Design review of a minibinder against DNA-deoxyinosine glycosylase

Target, a DNA-deoxyinosine glycosylase from the Terrabacteria group: MKGAETIVVHNIPPVFDSNSETLILGSIPSPKSRKEGFFYAHPQNRLWRILAEVFEEEVPVTIEQKKTFLFKNRIAMWDVLASCDIEGSADNTIKNAVANDFSIIFNTANIRQVFTTGNTAAYYYKKLTGNESVRLPSPSPLNCAVSFEKLVSEYMVLLHLS

Starting binder, 85 residues: GLAEDIRATMRELRRTLLGHRELVREAEAIGGEANMSPAAKAELARLAEQARLLQQRLDVLHKEERRQAGLNPDDADANRDNDNQ

Predicted structure:
Amino acid sequence: MKGAETIVVHNIPPVFDSNSETLILGSIPSPKSRKEGFFYAHPQNRLWRILAEVFEEEVPVTIEQKKTFLFKNRIAMWDVLASCDIEGSADNTIKNAVANDFSIIFNTANIRQVFTTGNTAAYYYKKLTGNESVRLPSPSPLNCAVSFEKLVSEYMVLLHLS
Amino acid sequence: GLAEDIRATMRELRRTLLGHRELVREAEAIGGEANMSPAAKAELARLAEQARLLQQRLDVLHKEERRQAGLNPDDADANRDNDNQ
């Protein structure tokens, strides 16, 4: 059996304030991220190490350290989907996808660029909102063909302000 | 070698982009680029051009890295179905 189908309702609030300049969106949080209550919580997910390398900062570990990191670097964070049906963590099984309402972020902050972390996030962002994003390779351990160094190189685009 | 060239290029690009970011934010804090000194405006333009050239070099190095690893450039990140958080 390919894992039980689960209805996922996104319960992690977005991180943003009026100083946010970029928005990073995943597709939907993993089971571990939903359990821990914060983004990219799986121990093998590379996102926080990538961001620390890009911005030349210590890797944040606690939720509060991660929020502080995001605010310092003017990064807003959320996911594309408010809800969907999914089998385990397999993004290719997503059905009945419903987008989050991003107006709360866009009405609060002058977001210069939206980034999506992987093909699934990019696909649903365009499909459900009609808007383009800058697609970043997935930081998931499941994206095993892409090295940490290559991910850091691709994520350097986050430093661009114009 | 190639790996060392990539790392060196990445370090220089990161330093350049961080410097550029700081100048952009300084400009914003004083009401815009028009209020910057001529030296600061010149430095902003220099860092932007340097970052552009370094990004071009990094793109070339990454293409060569993929070819040496035997990967199909067209198979790269575009068609992977394994993405999730």
């Amino acid at each position: 059996m390919k894992g039980a189908e689960t209805i996922v309702v996104h319960n992690i609030p977005p991180v943003f304030d009026s100083n946010s300049e970029t928005l990073i969106l995943g597709s939907i949080p993993s089971p571990k991220s939903r359990k821990e209550g914060f983004f990219y919580a799986h121990p093998q997910n590379r996102l926080w190490r990538i961001l620390a390398e890009v911005f030349e900062e210590e890797v944040p570990v606690t939720i509060e350290q991660k929020k502080t990191f995001l605010f310092k670097n003017r990064i807003a964070m959320w996911d594309v989907l408010a809800s969907c049906d999914i089998e385990g963590s397999a993004d290719n099984t997503i059905k009945n996808a419903v987008a989050n309402d991003f107006s709360i972020i866009f009405n609060t902050a002058n977001i210069r660029q939206v980034f999506t972390t992987g093909n699934t996030a990019a696909y649903y962002y365009k499909k459900l909102t009609g808007n383009e994003s800058v697609r970043l390779p997935s930081p998931s351990p499941l994206n095993c063909a892409v090295s940490f160094e290559k991910l850091v190189s691709e994520y350097m685009v986050l430093l661009h302000l114009s | 070698g190639l790996a060392e060239d990539i790392r060196a290029t990445m370090r220089e690009l990161r330093r350049t982009l961080l410097g550029h970011r700081e100048l952009v934010r300084e400009a914003e804090a004083i009401g815009g680029e028009a209020n910057m000194s001529p030296a600061a405006k010149a430095e902003l333009a220099r860092l932007a051009e340097q970052a552009r050239l370094l990004q071009q070099r990094l793109d070339v190095l990454h293409k060569e890295e993929r070819r040496q690893a035997g990967l199909n450039p067209d198979d790269a990140d575009a068609n992977r179905d394994n993405d999730n958080q």

The site centred on a helical stretch of the target bearing V152, S153, M156 and L159, followed by loop residues H160 and L161. The binder's first helix lay along it through M10, L13, L17, L18, R21 and V24. Salt bridges joined binder R14 to target E53 and E56, binder R25 to target E21, and binder E28 to target R112. H62 on the second helix hydrogen-bonded to target S153, and the binder's tail loop reached target P29, Y40, D79 and L142. All structures and outcomes here are a model's predictions, plausible but untested by experiment.

Swap positions refer to the binder, and each mutant was compared with the parent, the best design up to that point.

1. Swapping D to R at position 83 left the ranking about the same, and the parent was kept. This tail residue traded packing against target G118 for packing against target D91. Although arginine and aspartate carry opposite charges, no salt bridge appeared.

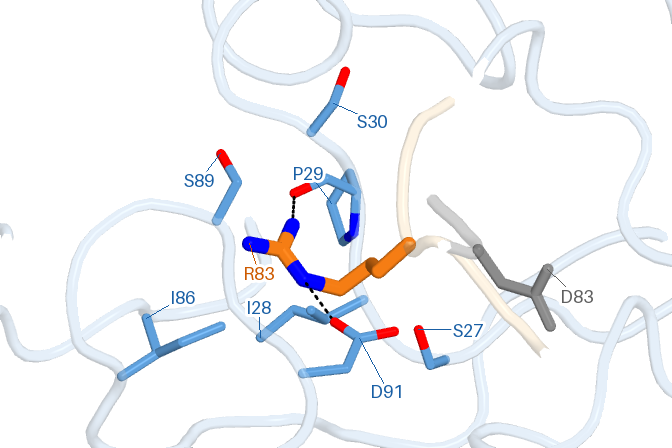
D to R at position 83, with the old binder overlaid on the new pose, the old side chain gray, the new one orange, and target residues including S89 and D91 blue. The close-ups each come from a single predicted structure, whose polar contacts are dashed; only those that persist from model to model count as bonds in the text.

2. L to G at position 13 with L to V at position 17 ranked far worse and was dropped. L13 had rested on target M156, and L17 on target L159 and H160. The mutant could not be placed reliably on the target. Both swaps remove hydrophobic bulk and favor a helix less than leucine does, so poorer packing and a less stable helix are both plausible causes.

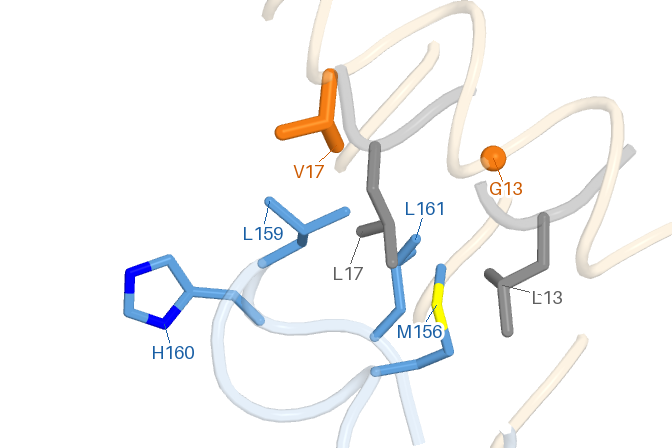
L to G at position 13 and L to V at position 17, with target M156, L159, H160 and L161.

3. Q to Y at position 55 ranked better and became the parent. The glutamine, on the second helix, had made no lasting contact, whereas tyrosine packed against target V157 and hydrogen-bonded to its backbone. Its large ring and polar tip probably helped this helix reach the edge of the hydrophobic patch. Binder R14 also gained a hydrogen bond to the backbone of target V54.

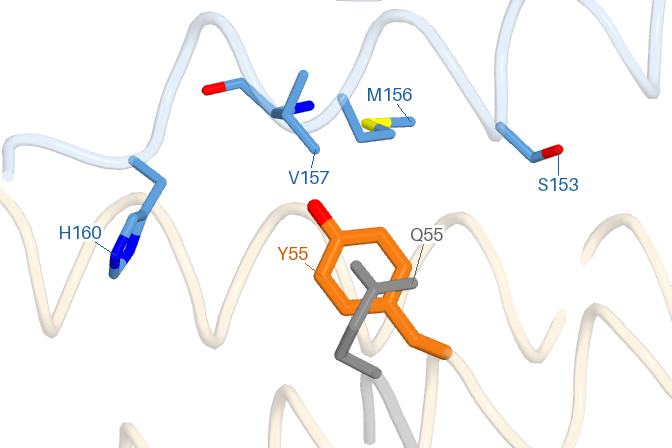
Q to Y at position 55, with target S153, M156, V157 and H160.

4. R to E at position 25 with L to E at position 58 brought a large predicted loss, so the parent stayed. R25 had paired with target E21 and lain against target R74 and L161, while L58 had only grazed target S153. No dependable bound arrangement emerged for the mutant, so its contacts could not show which added acid mattered.

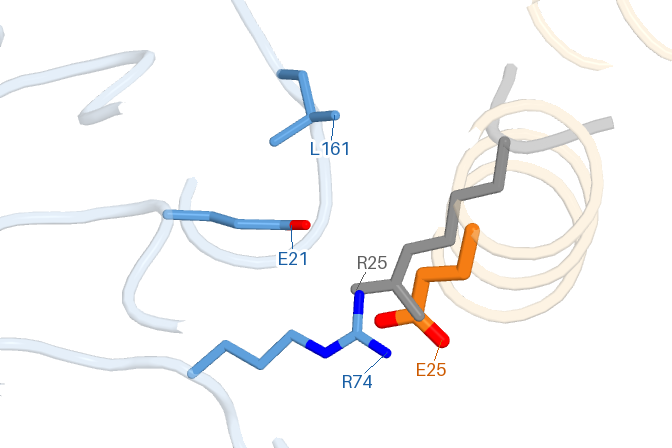
R to E at position 25, with target E21, R74 and L161.

5. L to V at position 18 ranked level with the parent and was not adopted. Both side chains touched target L159, suggesting that a smaller hydrophobic residue sufficed at this point on the first helix. Binder R14 lost its salt bridge to target E53 with no evident net cost.

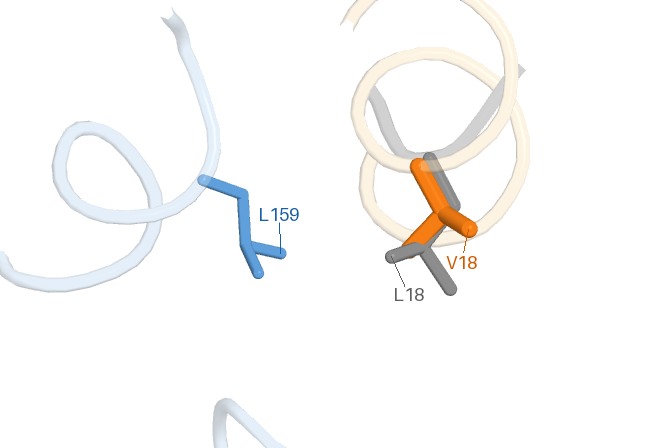
L to V at position 18, with target L159.

6. R to M at position 21, A to W at position 78 and N to H at position 79 together ranked lower and were discarded. Methionine kept target L161 and added L159, and tryptophan spread over target R135, L136, P137, V146 and E154. However, position 79 lost its hydrogen bonds to target N119 and R135, and binder H62 lost its bond to target S153. The added packing may not have repaid those polar losses, though no single swap could be blamed.

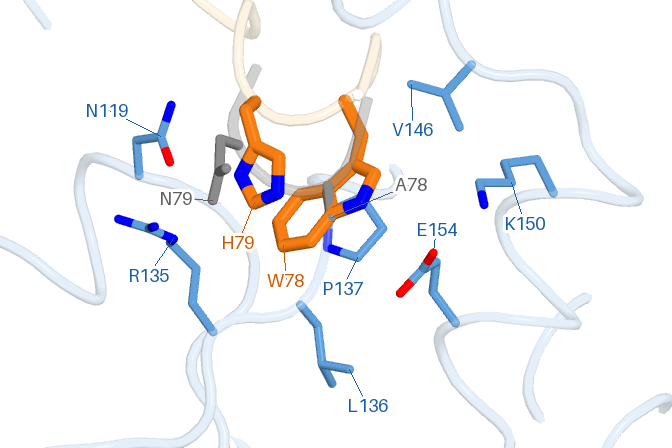
A to W at position 78 and N to H at position 79, with target residues including N119, R135 and P137.

7. With R to E at position 21, N to Y at position 84 and Q to W at position 85, the modelled interaction got much weaker, and the parent stood. The new glutamate sat near the like charge of target E21. Tyrosine gained packing but gave up a hydrogen bond to target S89. Q85 had hydrogen-bonded to target D79 and the Y40 backbone, whereas tryptophan lay against target L142 instead. Repulsion and lost hydrogen bonds may both have contributed.

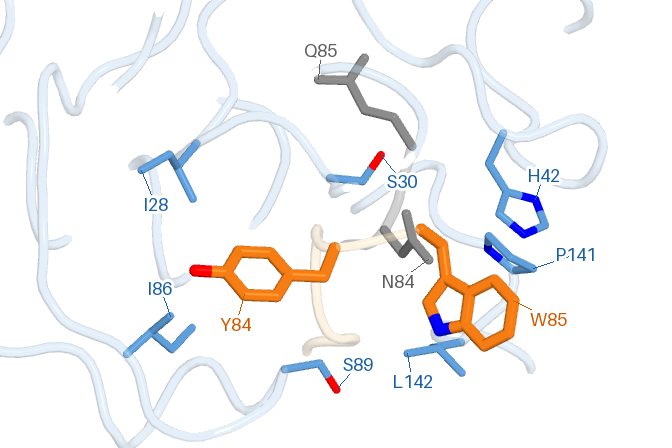
N to Y at position 84 and Q to W at position 85, with the old binder overlaid on the new pose near target I28, S89 and L142.

8. R to N at position 80 made little difference to the ranking and was not kept. Arginine had only brushed target N119 and A145, and asparagine was similarly marginal beside target N119 and N143, so there was probably little to lose.

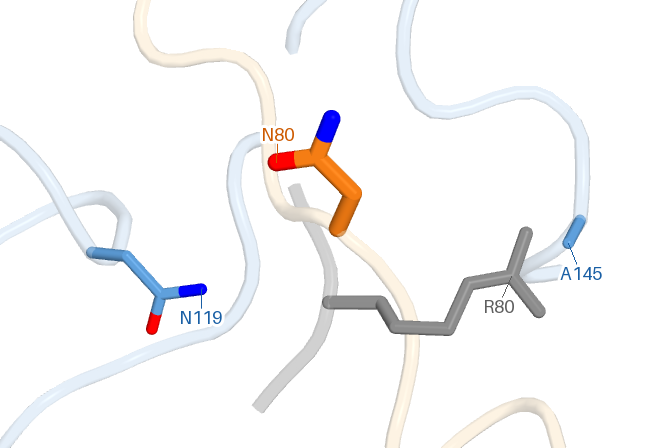
R to N at position 80, with target N119 and A145.

9. R to W at position 25 with A to D at position 78 ranked worse and was set aside. Tryptophan stayed against target R74, but the salt bridge to target E21 became a hydrogen bond. Binder positions 21, 24 and 25 all lost their packing against target L161, while position 78 remained peripheral. Uncovering that leucine may have contributed, but the swaps were not separated.

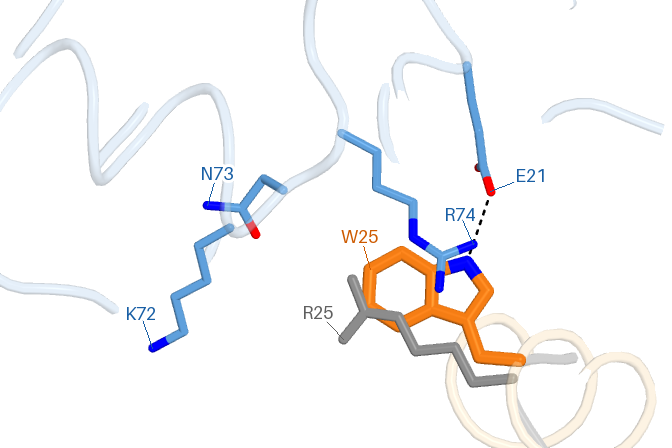
R to W at position 25, with the old binder overlaid on the new pose near target E21, K72, N73 and R74.

10. A to L at position 3, E to F at position 28 and N to R at position 82 gave a predicted gain, and all were carried forward. Leucine reached target E149, where alanine had made no stable contact. Phenylalanine exchanged a salt bridge with target R112 for packing against target N110, and arginine kept the tail against target L142. Binder E65 also gained a hydrogen bond to target S147. Added packing at both ends of the first helix could explain the result, but the credit belongs to the set.

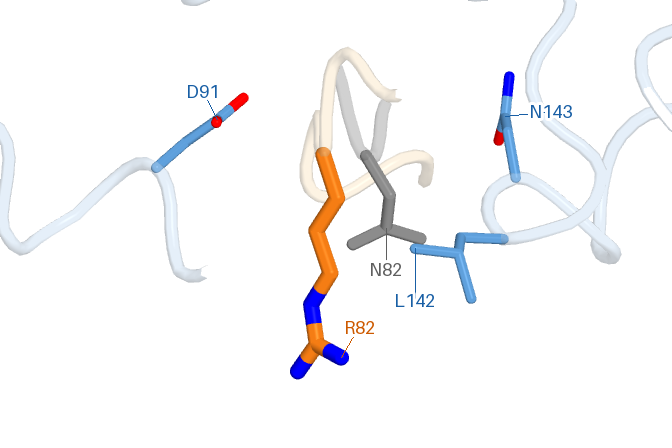
N to R at position 82, with target D91, L142 and N143.

11. R to D at position 82 with D to N at position 83 ranked about the same, leaving the parent in place. D82 still touched target L142 and gained hydrogen bonds to target S138 and S140, but lay near the like charge of target D91. Position 83 lost a hydrogen bond to target S27 and met target T120. These changes may have cancelled out.

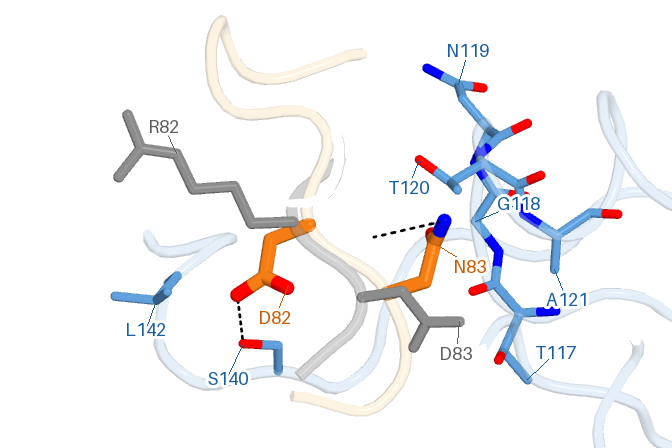
R to D at position 82 and D to N at position 83, with target residues including T120, S140 and L142.

12. R to E at position 25 with N to I at position 84 produced no clear change and was not retained. The charge reversal switched partners: glutamate paired with target R74 and faced the like charge of target E21, the opposite of arginine's arrangement. Position 84 lost its hold on target L142. This tolerance hints that the swap at position 58 drove the loss in mutant 4, although the parent and the accompanying swap differed.

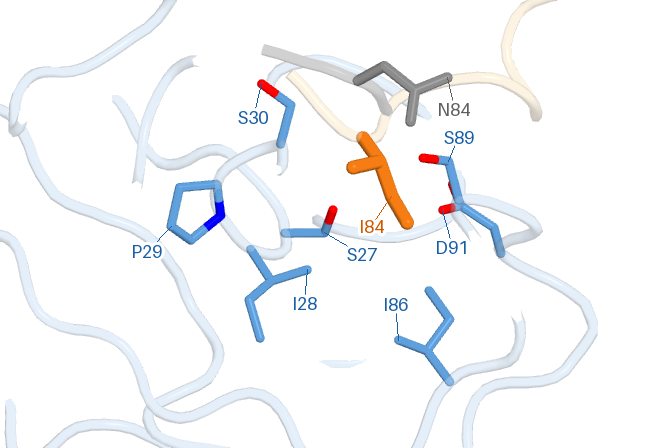
N to I at position 84, with target residues including I28, S89 and D91.

13. R to L at position 21, H to E at position 62 and D to K at position 81 ranked far lower and were dropped. Leucine still touched target L161. E62 kept the hydrogen bond to target S153 and formed a salt bridge with target K150, but lacked histidine's packing across target E149, K150 and S153. D81 had hydrogen-bonded to the backbone of target N119 and T120, whereas lysine found no steady partner. The losses at either position could have outweighed the new salt bridge.

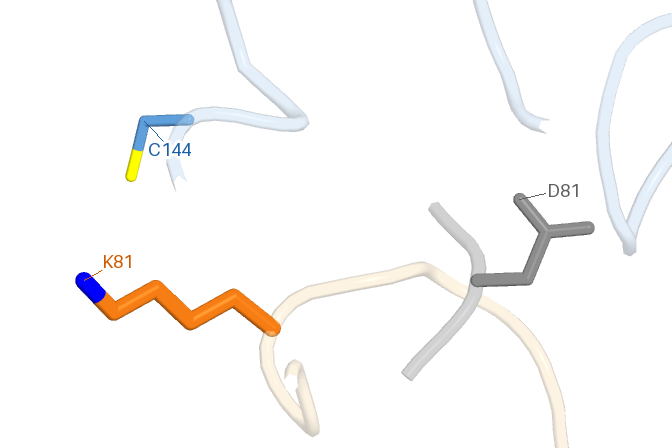
D to K at position 81, with the old binder overlaid on the new pose and target C144 drawn.

14. E to K at position 22, R to N at position 82 and D to N at position 83 ranked on a par with the parent, which was kept. Position 22 had no consistent target contact with either charge. The tail preserved its packing against target L142 and its backbone hydrogen bond to target D91, which may be why little changed.

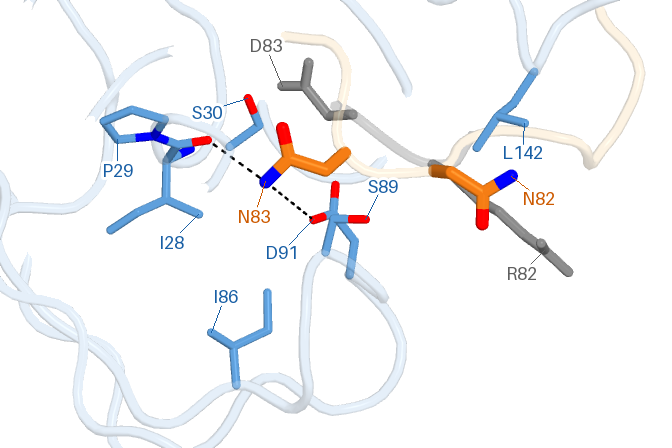
R to N at position 82 and D to N at position 83, with target residues including I28, D91 and L142.

15. M to L at position 10 with L to V at position 18 ranked higher and became the parent. L10 kept methionine's contacts with target V152 and S153 and added target M156, while V18 stayed against target L159. Because the valine swap alone had been neutral on an earlier parent, position 10 was the likelier source of the gain. Branched leucine may fit this patch more snugly than flexible methionine.

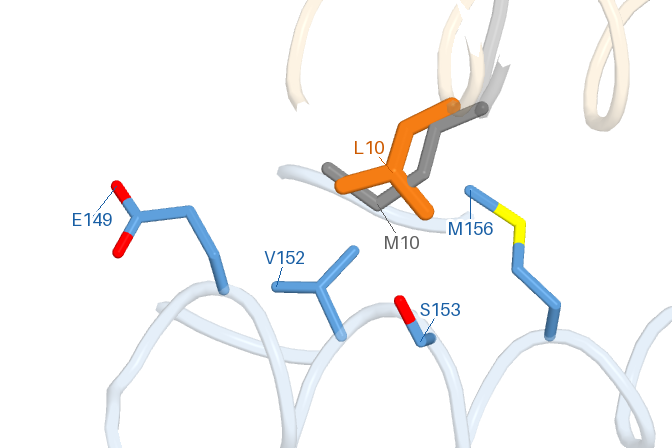
M to L at position 10, with target E149, V152, S153 and M156.

16. A to P at position 45 left the ranking essentially unchanged and was not taken forward. Neither residue engaged the target from this spot on the second helix. Proline often disturbs helices, and binder F28 lost contact with target S162, but no clear penalty followed.

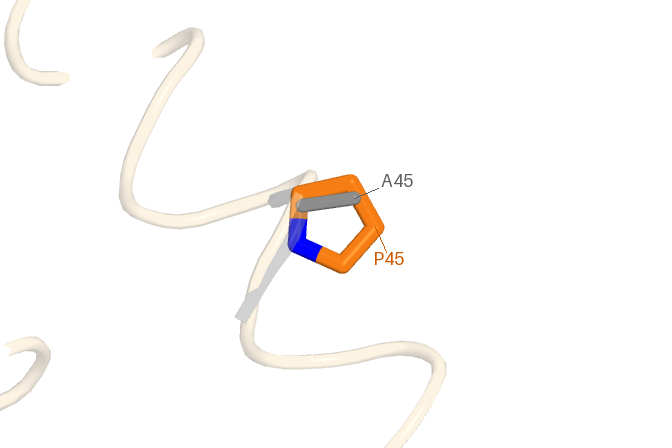
A to P at position 45, with no target residue near enough to be drawn.

The best design was mutant 15, which ranked far better than the start and had a confidently predicted interface. It carried Y55 from mutant 3, L3, F28 and R82 from mutant 10, and its own L10 and V18.

Final binder: GLLEDIRATLRELRRTLVGHRELVREAFAIGGEANMSPAAKAELARLAEQARLLYQRLDVLHKEERRQAGLNPDDADANRDRDNQ

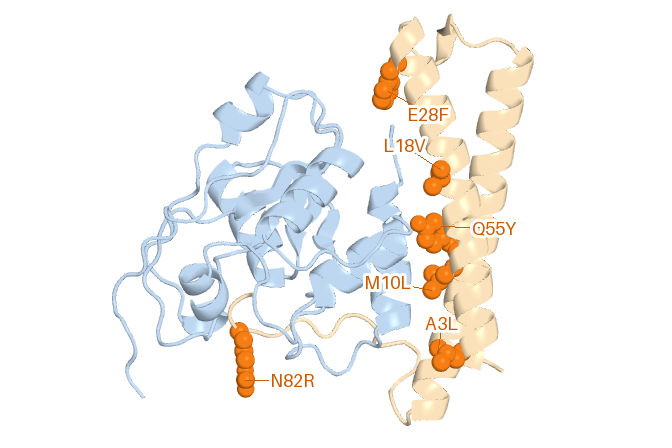
The whole final complex, with the target pale blue, the binder pale orange and the side chains that differ from the start as orange spheres.

The predictions favored a hydrophobic helical face laid along the target from V152 to L161. Binder leucines 10, 13 and 17 converged on target M156, position 18 accepted leucine or valine against target L159, and V24 covered target L161. Larger nonpolar residues at the ends, L3 against target E149 and F28 against target R112, L161 and S162, were favored as part of a set. On the second helix, the predictions preferred tyrosine at 55, which finally packed against and hydrogen-bonded to target H160.

Among polar contacts, the best design kept binder R14 paired with target E53 and E56, although that position was never varied, and binder H62 bonded to target S153. It also kept R21 against target L159 and L161. Every mutant replacing that arginine ranked lower, always alongside other swaps. Binder position 25 appeared to accept either charge, and tail positions 80, 82 and 83 tolerated different polar residues.

The predictions argued against shrinking binder L13 and L17 together. More tentatively, since the evidence came from combined swaps, they disfavored glutamate at 21, 58 or 62, tryptophan at 25, and replacements at 79, 81 or 85 that cost the tail its hydrogen bonds.